# Design review of a minibinder against a heavy metal transport/detoxification protein

The starting design was a helical minibinder of 77 residues that could not be placed on its target with any confidence. The target was a heavy metal transport/detoxification protein from Actinomycetes, possibly a single domain of it. All structures and binding effects here were computed, so experiments might show something different.

Target sequence: MLSSTPRTFIGSTTFTVTGMTCGHCQRAVAEEISAVDGVESVTVDPASGTVTVTADRPVDRADIAAAVDEAGYALVP

Starting binder sequence: SRRAFRRAVLRLFVLQLRELVRESRAREGVPKHEAYERIYELLRRSAEAREAMIREARRELGPEAEEVMREHLRALN

Predicted starting complex, target first:
């Protein structure tokens, strides 16, 4: 789907993840995202089901989506 | 640098975790998130499983990787 949203981001961007309500699934998502090149830190907010990703170099949003998918979840569009 | 080295150990942890999850899904027929739950529980309960990951880290990245991997695994508790 074509989007006007930039493909990459730097600094802090918050993503909503479907179904991320358990402690181990939060950890799995955070660890997969942390392994993406350019990601400096990841903060999970279990109450809102969101992750805040801080990038110190440009990071492709598709790489975040793939990391979340690898952990067994999906980003909310 | 030390930061880059710690990221390399994290990537190795994530790759080993993915492999264990894949095997669990093939054997047990569960969704990805449940397989992650089971593997995290295994790593928490089994010193043998943790030591296997630590040995792989040493083999791949040298002796300094052992403590970094132990640190990751200790945080499971």
């Amino acid at each position: 789907m074509l989007s006007s949203t930039p493909r990459t981001f730097i600094g802090s961007t918050t993503f909503t993840v479907t179904g991320m309500t358990c402690g181990h699934c939060q950890r799995a998502v955070a660890e997969e995202i942390s392994a993406v090149d350019g990601v400096e830190s990841v903060t999970v907010d279990p109450a809102s089901g969101t992750v805040t990703v801080t990038a110190d170099r440009p990071v492709d949003r598709a790489d975040i989506a793939a990391a979340v998918d690898e952990a067994g979840y999906a980003l909310v569009p | 640098s030390r930061r880059a080295f710690r990221r390399a150990v994290l990537r190795l942890f994530v790759l080993q975790l993915r492999e264990l999850v894949r095997e669990s899904r093939a054997r047990e027929g569960v969704p990805k998130h449940e397989a992650y739950e089971r593997i995290y529980e295994l790593l928490r309960r089994s010193a043998e499983a943790r030591e296997a990951m630590i040995r792989e880290a040493r083999r791949e990245l040298g002796p300094e990787a052992e403590e970094v991997m132990r640190e990751h695994l200790r945080a499971l508790n």

Each candidate carried one or more swaps in the binder and was compared with the running best from which it was made.

1. The swap p.Glu37His was predicted to be harmless, with no real gain. The new histidine, on binder helix 2, rested against target His24, but the starting design offered no reliable contacts for comparison. The start remained the running best.

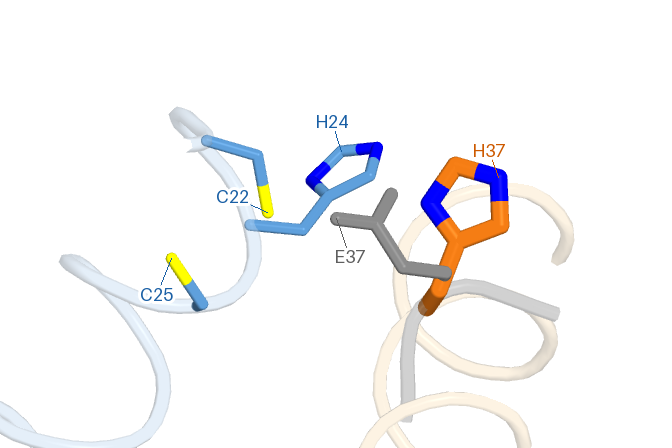
The p.Glu37His swap near target Cys22, His24 and Cys25, with the old side chain in gray, the new one in orange and target residues in blue. The close-ups each come from a single predicted structure, whose polar contacts are dashed; the text follows the consensus of the predictions, so the two can differ.

2. The swap p.Arg7Lys was predicted to boost binding. Where the arginine version had lacked a settled position, Lys7 on binder helix 1 hydrogen-bonded to the backbone of target Ser34, Val36 and Val39 and lay against target Ala35. A target helix gave way to a loop there, and such places often expose carbonyl oxygens. The compact ammonium tip of lysine may have fitted among them better than the broad, flat tip of arginine. This candidate became the running best.

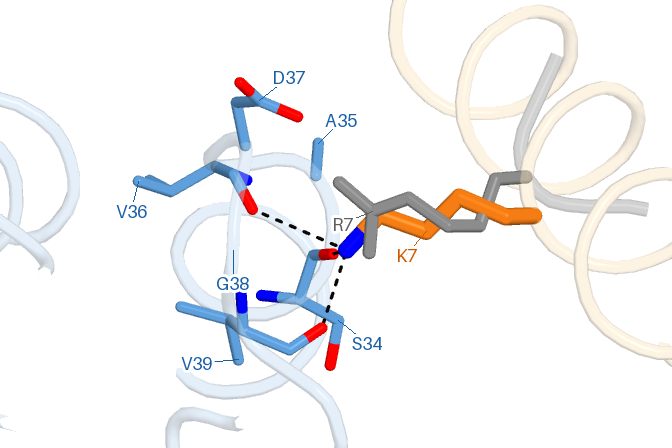
The p.Arg7Lys swap beside the target stretch from Ser34 to Val39.

3. Repeated on the Lys7 design, p.Glu37His was predicted to leave binding about the same. Binder Glu37 had leaned on target Cys22 and His24. The histidine kept only the latter contact, while binder Glu41 gained a hydrogen bond to target His24. The loss and the gain may have balanced, and the swap was not kept.

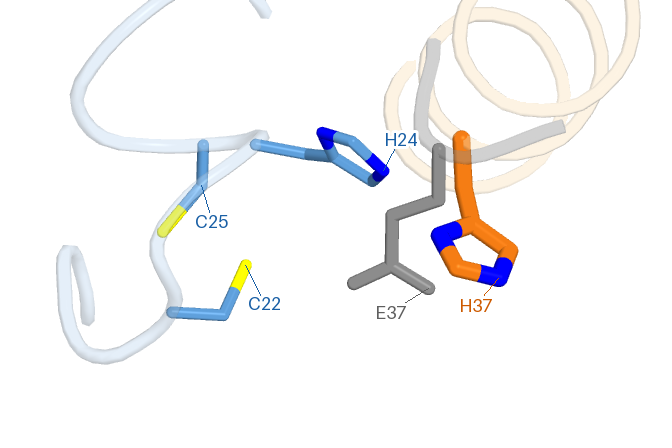
The p.Glu37His swap with target Cys22, His24 and Cys25.

4. With p.Tyr36Arg, a large boost in binding was predicted. The tyrosine on binder helix 2 had touched target Ala28 and Ala71 and hydrogen-bonded to target Glu32. Arginine lay along target Ala28 and Glu32 and formed salt bridges with both Glu31 and Glu32. A positive group able to serve two neighboring carboxylates probably suited this acidic patch better than a neutral hydroxyl. Elsewhere, binder Lys32 gained a salt bridge to target Asp69, and binder Phe13 lost contact with target Glu31. Arg36 was carried forward.

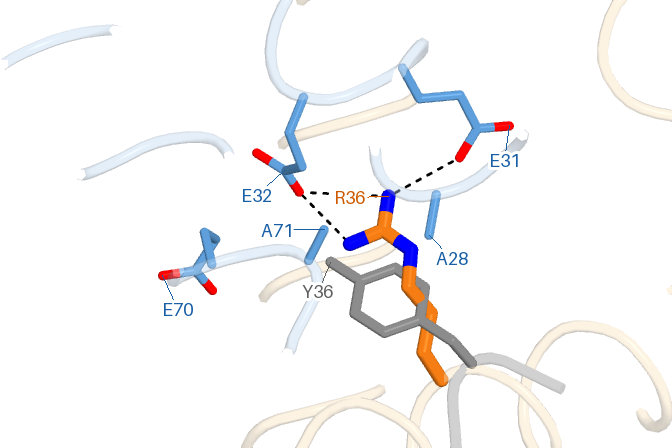
The p.Tyr36Arg swap among target Ala28, Glu31, Glu32, Glu70 and Ala71.

5. The pair p.Arg3His/p.Ala75Glu was predicted to be harmful. Arg3 on binder helix 1 had formed a salt bridge with target Asp56, whereas histidine only grazed target Glu40. Position 75, on binder helix 4, kept its backbone hydrogen bond to target Arg27, and binder Phe13 regained contact with target Glu31. The lost salt bridge was a plausible cost, but this candidate could not separate the two swaps. Neither was retained.

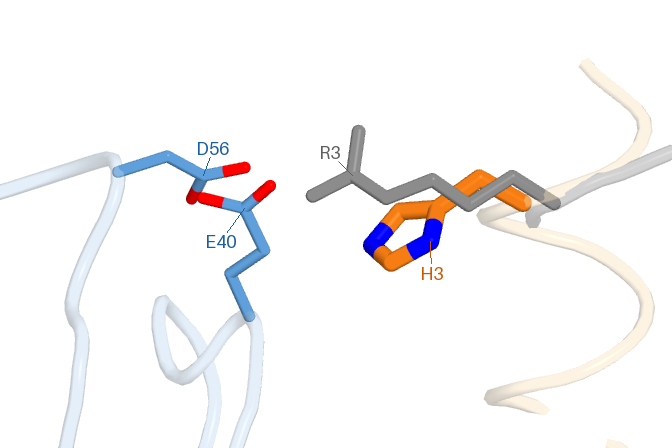
The p.Arg3His swap with target Glu40 and Asp56.

6. The swap p.Lys32Ser was predicted to diminish binding sharply. From binder helix 2, Lys32 had made salt bridges with target Asp69 and Glu70 and rested on Glu70 and Gly72. Serine scarcely reached target Glu70, and binder His33 came away from target Tyr73. A short, neutral side chain apparently could not hold this second acidic patch, so Lys32 stayed.

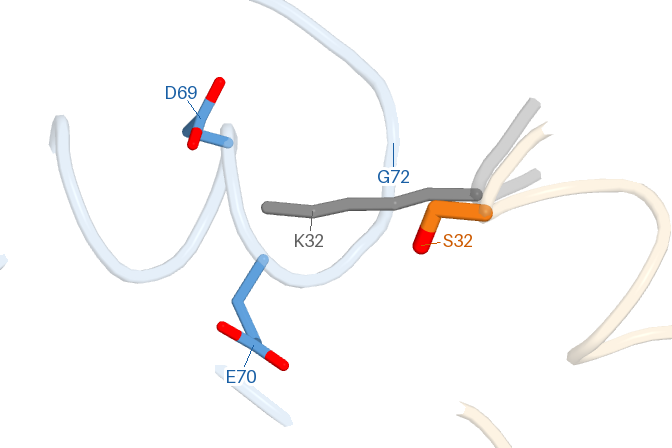
The p.Lys32Ser swap next to target Asp69, Glu70 and Gly72.

7. On the design carrying Lys7 and Arg36, p.Glu37His was predicted to be helpful. Here binder Glu37 had only brushed target His24 and Cys25, while histidine settled against His24. The same swap had twice made no difference, so its value seemed to depend on its surroundings. With Arg36 present, the glutamate may have had less contact to give up. His37 joined the running best.

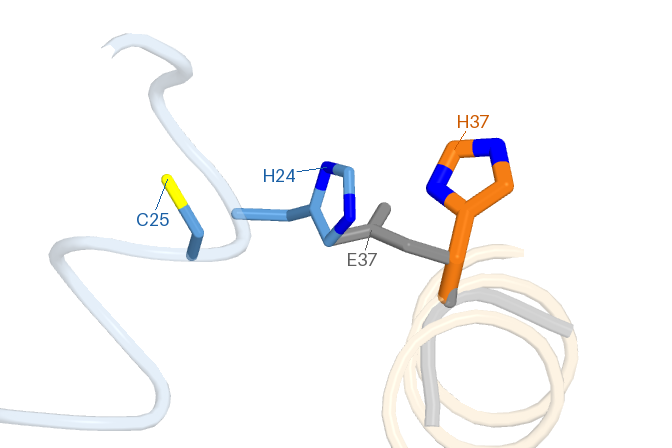
The p.Glu37His swap alongside target His24 and Cys25.

8. The candidate with p.Lys7Asn had greatly diminished predicted binding. The lysine's hydrogen bonds to the backbone of target Ser34, Val36 and Val39 disappeared, and asparagine found no lasting contact. Binder Arg11 also lost its hydrogen bond to the backbone of target Ala35. Asparagine can donate hydrogen bonds, but it was probably too short to make them here. The swap was dropped.

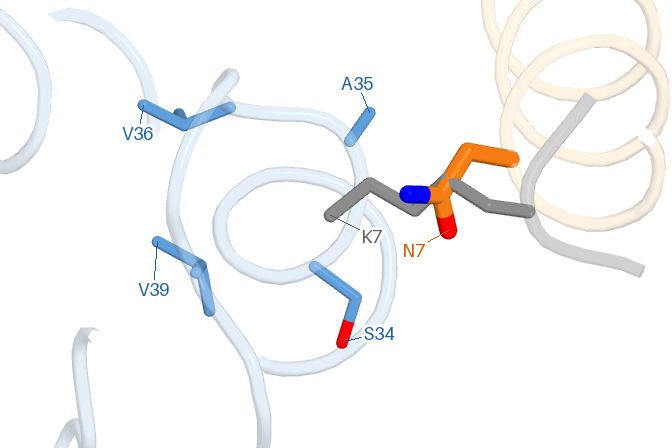
The p.Lys7Asn swap with target Ser34, Ala35, Val36 and Val39.

9. The swap p.Leu17Lys was predicted to be very harmful. Leu17 on binder helix 1 had hardly met target Glu31, and lysine added salt bridges to both Glu31 and Glu32. Binder Arg36 also gained hydrogen bonds to target Tyr73 and the backbone of target Ala71. However, binder Lys32 lost its salt bridge to target Asp69 and its packing against Glu70, and binder His33 left target Tyr73. Another positive charge at glutamates already served by Arg36 may have rearranged the interface at the expense of more valuable contacts. Leu17 was kept.

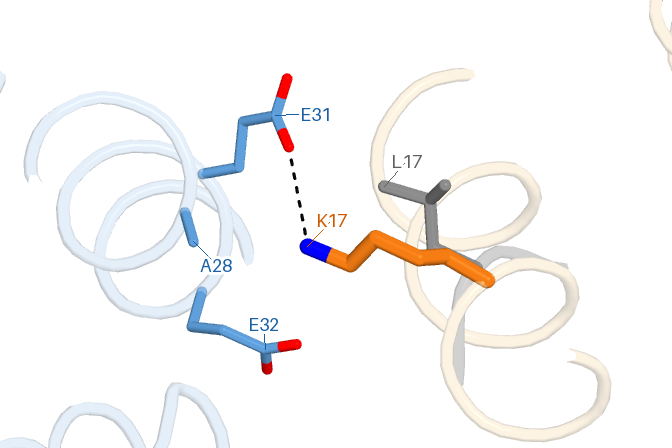
The p.Leu17Lys swap near target Ala28, Glu31 and Glu32.

10. For p.Leu76Lys, binding was predicted to diminish steeply. Leu76 on binder helix 4 had lain against target Arg27, but lysine made no stable contact with the target. Leucine can cover the nonpolar stem of an arginine, whereas lysine brings a like charge and was perhaps repelled. A new contact between binder Arg36 and target Ala71 did not compensate, and the running best stood.

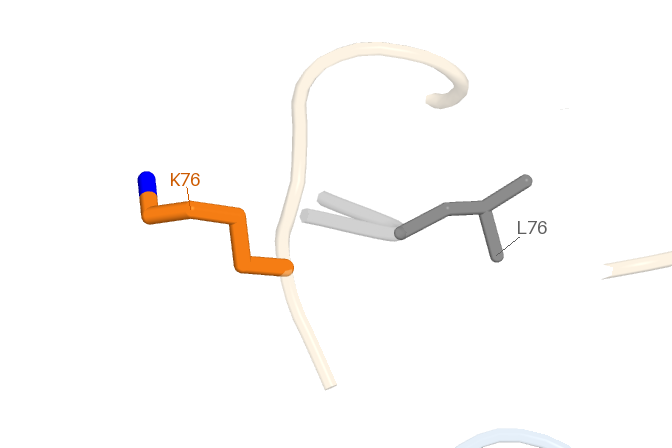
The p.Leu76Lys swap, with the old binder laid onto the new pose and no target residue close enough to draw.

11. The swap p.Lys32Tyr was predicted to be severely harmful. The lysine had paired with target Asp69 and Glu70, and with tyrosine the binder could no longer be placed reliably. Both a small and a large neutral residue had now fared badly here, which suggested a need for positive charge on a flexible side chain. Lys32 again stayed.

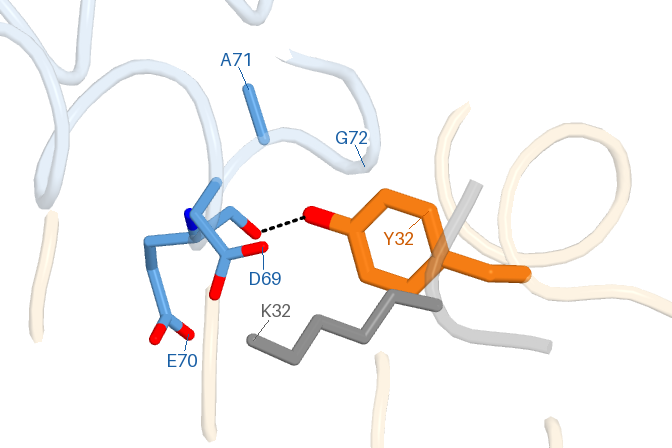
The p.Lys32Tyr swap with target Asp69, Glu70, Ala71 and Gly72.

12. On its own, p.Ala75Glu was predicted to diminish binding. The backbone hydrogen bond to target Arg27 persisted, and binder His72 gained another to the same residue, so the contacts did not explain the decline. No salt bridge appeared despite the nearby arginine. The result also meant that the harm in candidate 5 could not be assigned to p.Arg3His alone. Ala75 was retained.

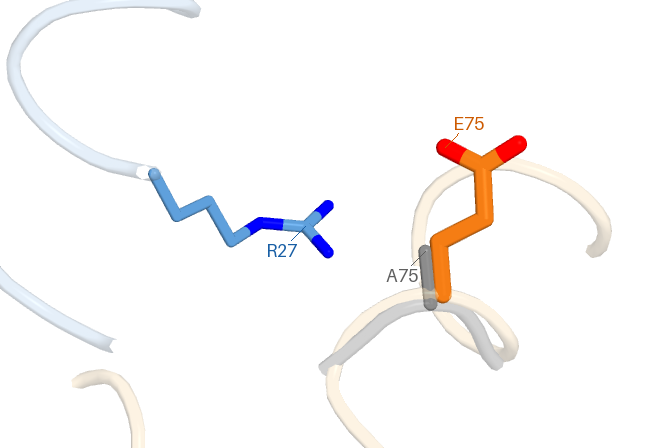
The p.Ala75Glu swap beside target Arg27.

13. The swap p.Arg18Val was predicted to be highly harmful. Arg18 on binder helix 1 had formed a salt bridge with target Glu32 and touched target Glu70, spanning the two acidic patches. With valine, the binder's position became uncertain. The short, branched side chain presumably lacked the reach and charge for that role, and it was not adopted.

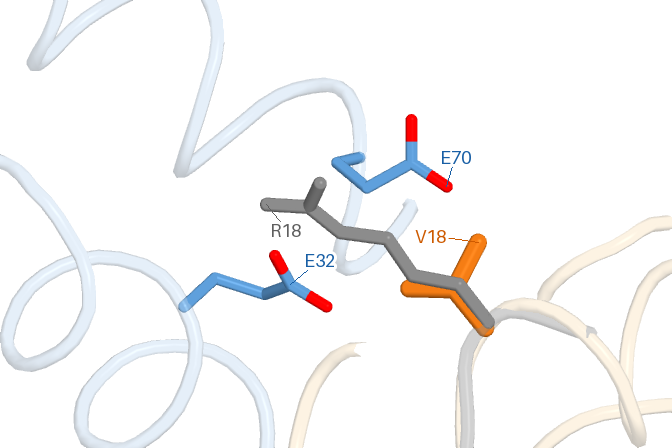
The p.Arg18Val swap with target Glu32 and Glu70, the variant laid onto the earlier design's pose.

14. Together, p.Tyr40Ser/p.Ala75Gly were predicted to diminish binding greatly. Tyr40 on binder helix 2 had nestled among target His24, Arg27, Ala28 and Glu31, hydrogen-bonding to Glu31 and the Ala28 backbone. Serine held none of these contacts, while Gly75 kept the backbone hydrogen bond to target Arg27. Binder His37 and Leu76 also parted from target His24 and Arg27, respectively. Losing the tyrosine was the more visible change, but glycine can loosen a helix, and neither swap was tested alone. Both were discarded.

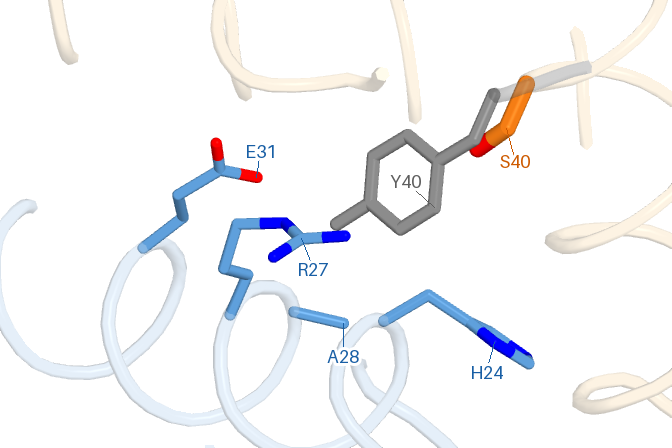
The p.Tyr40Ser swap among target His24, Arg27, Ala28 and Glu31.

15. The pair p.Lys7Phe/p.Phe13Tyr was predicted to boost binding. Phe7 exchanged the lysine's backbone hydrogen bonds for packing against target Ala35, Val36 and Asp37, suggesting that this site could also accept a broad nonpolar ring. Tyr13, also on binder helix 1, kept the contact that phenylalanine had with target Glu31 in the running best and added a hydrogen bond to it, presumably through its hydroxyl. Binder Arg11 lost its packing against target Ala35. Either swap or both could have supplied the gain, and both were carried forward.

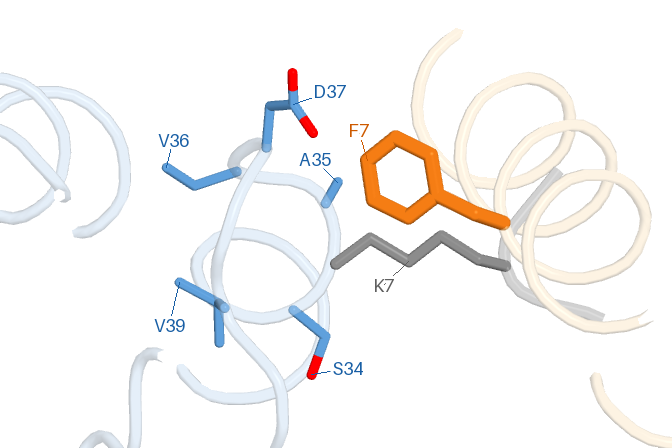
The p.Lys7Phe swap with target Ser34, Ala35, Val36, Asp37 and Val39.

16. The combination p.Arg3Asp/p.Val14Ile was predicted to be harmful. Asp3 lost the arginine's salt bridge to target Asp56 and found no steady partner. Ile14 on binder helix 1 kept the valine's contacts with target Glu31 and Ala35 and added Glu32, while binder Leu10 and Arg11 gained packing against target Ala35. Reversing the charge near target Asp56 may have outweighed the extra packing, although a cost from the larger isoleucine could not be excluded. Neither swap was kept.

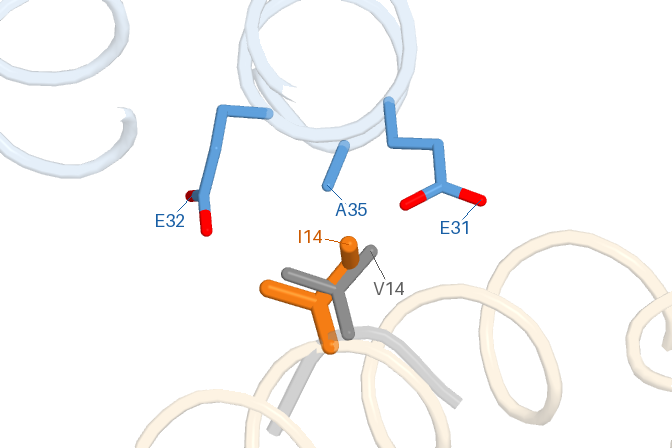
The p.Val14Ile swap near target Glu31, Glu32 and Ala35.

The best design overall was candidate 15, which differed from the start by p.Arg7Phe/p.Phe13Tyr/p.Tyr36Arg/p.Glu37His. It was predicted to bind far better than the starting design, and its interface was modelled with confidence.

Final binder sequence: SRRAFRFAVLRLYVLQLRELVRESRAREGVPKHEARHRIYELLRRSAEAREAMIREARRELGPEAEEVMREHLRALN

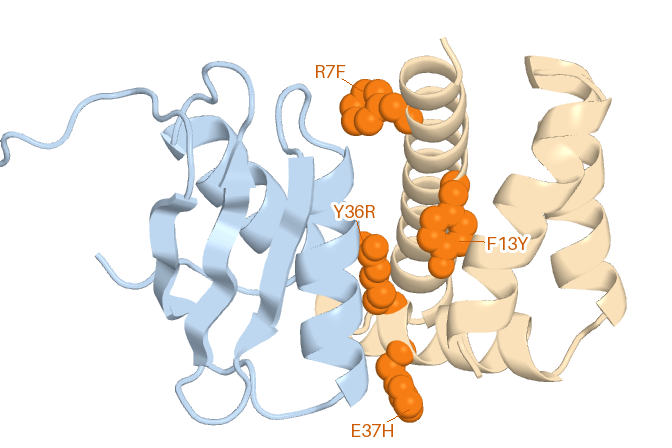
The whole final complex, with the target in pale blue, the binder in pale orange and the side chains that differ from the start as orange spheres.

For this target, the predictions favored long, positively charged side chains facing two acidic patches. Binder Arg36 paired with target Glu31 and Glu32, binder Lys32 paired with target Asp69 and Glu70, and binder Arg18 reached between the patches. Binder Arg3 added a salt bridge to target Asp56, though its value was never isolated.

Around those charges, the predictions favored rings and nonpolar side chains. Binder Tyr40 sat against the target helix from His24 to Glu31, with binder His37 on target His24, binder Leu76 on target Arg27 and binder His33 on target Tyr73. Binder Phe7, at the target's helix-to-loop junction, and Tyr13, at target Glu31, were favored as a pair.

The predictions went against neutral replacements at binder positions 18 and 32, asparagine at 7, glutamate at 75, lysine at 76, and serine at 40 combined with glycine at 75. They also went against lysine at binder position 17 despite its new salt bridges, so added positive charge was favored only where the existing charge pairs survived it.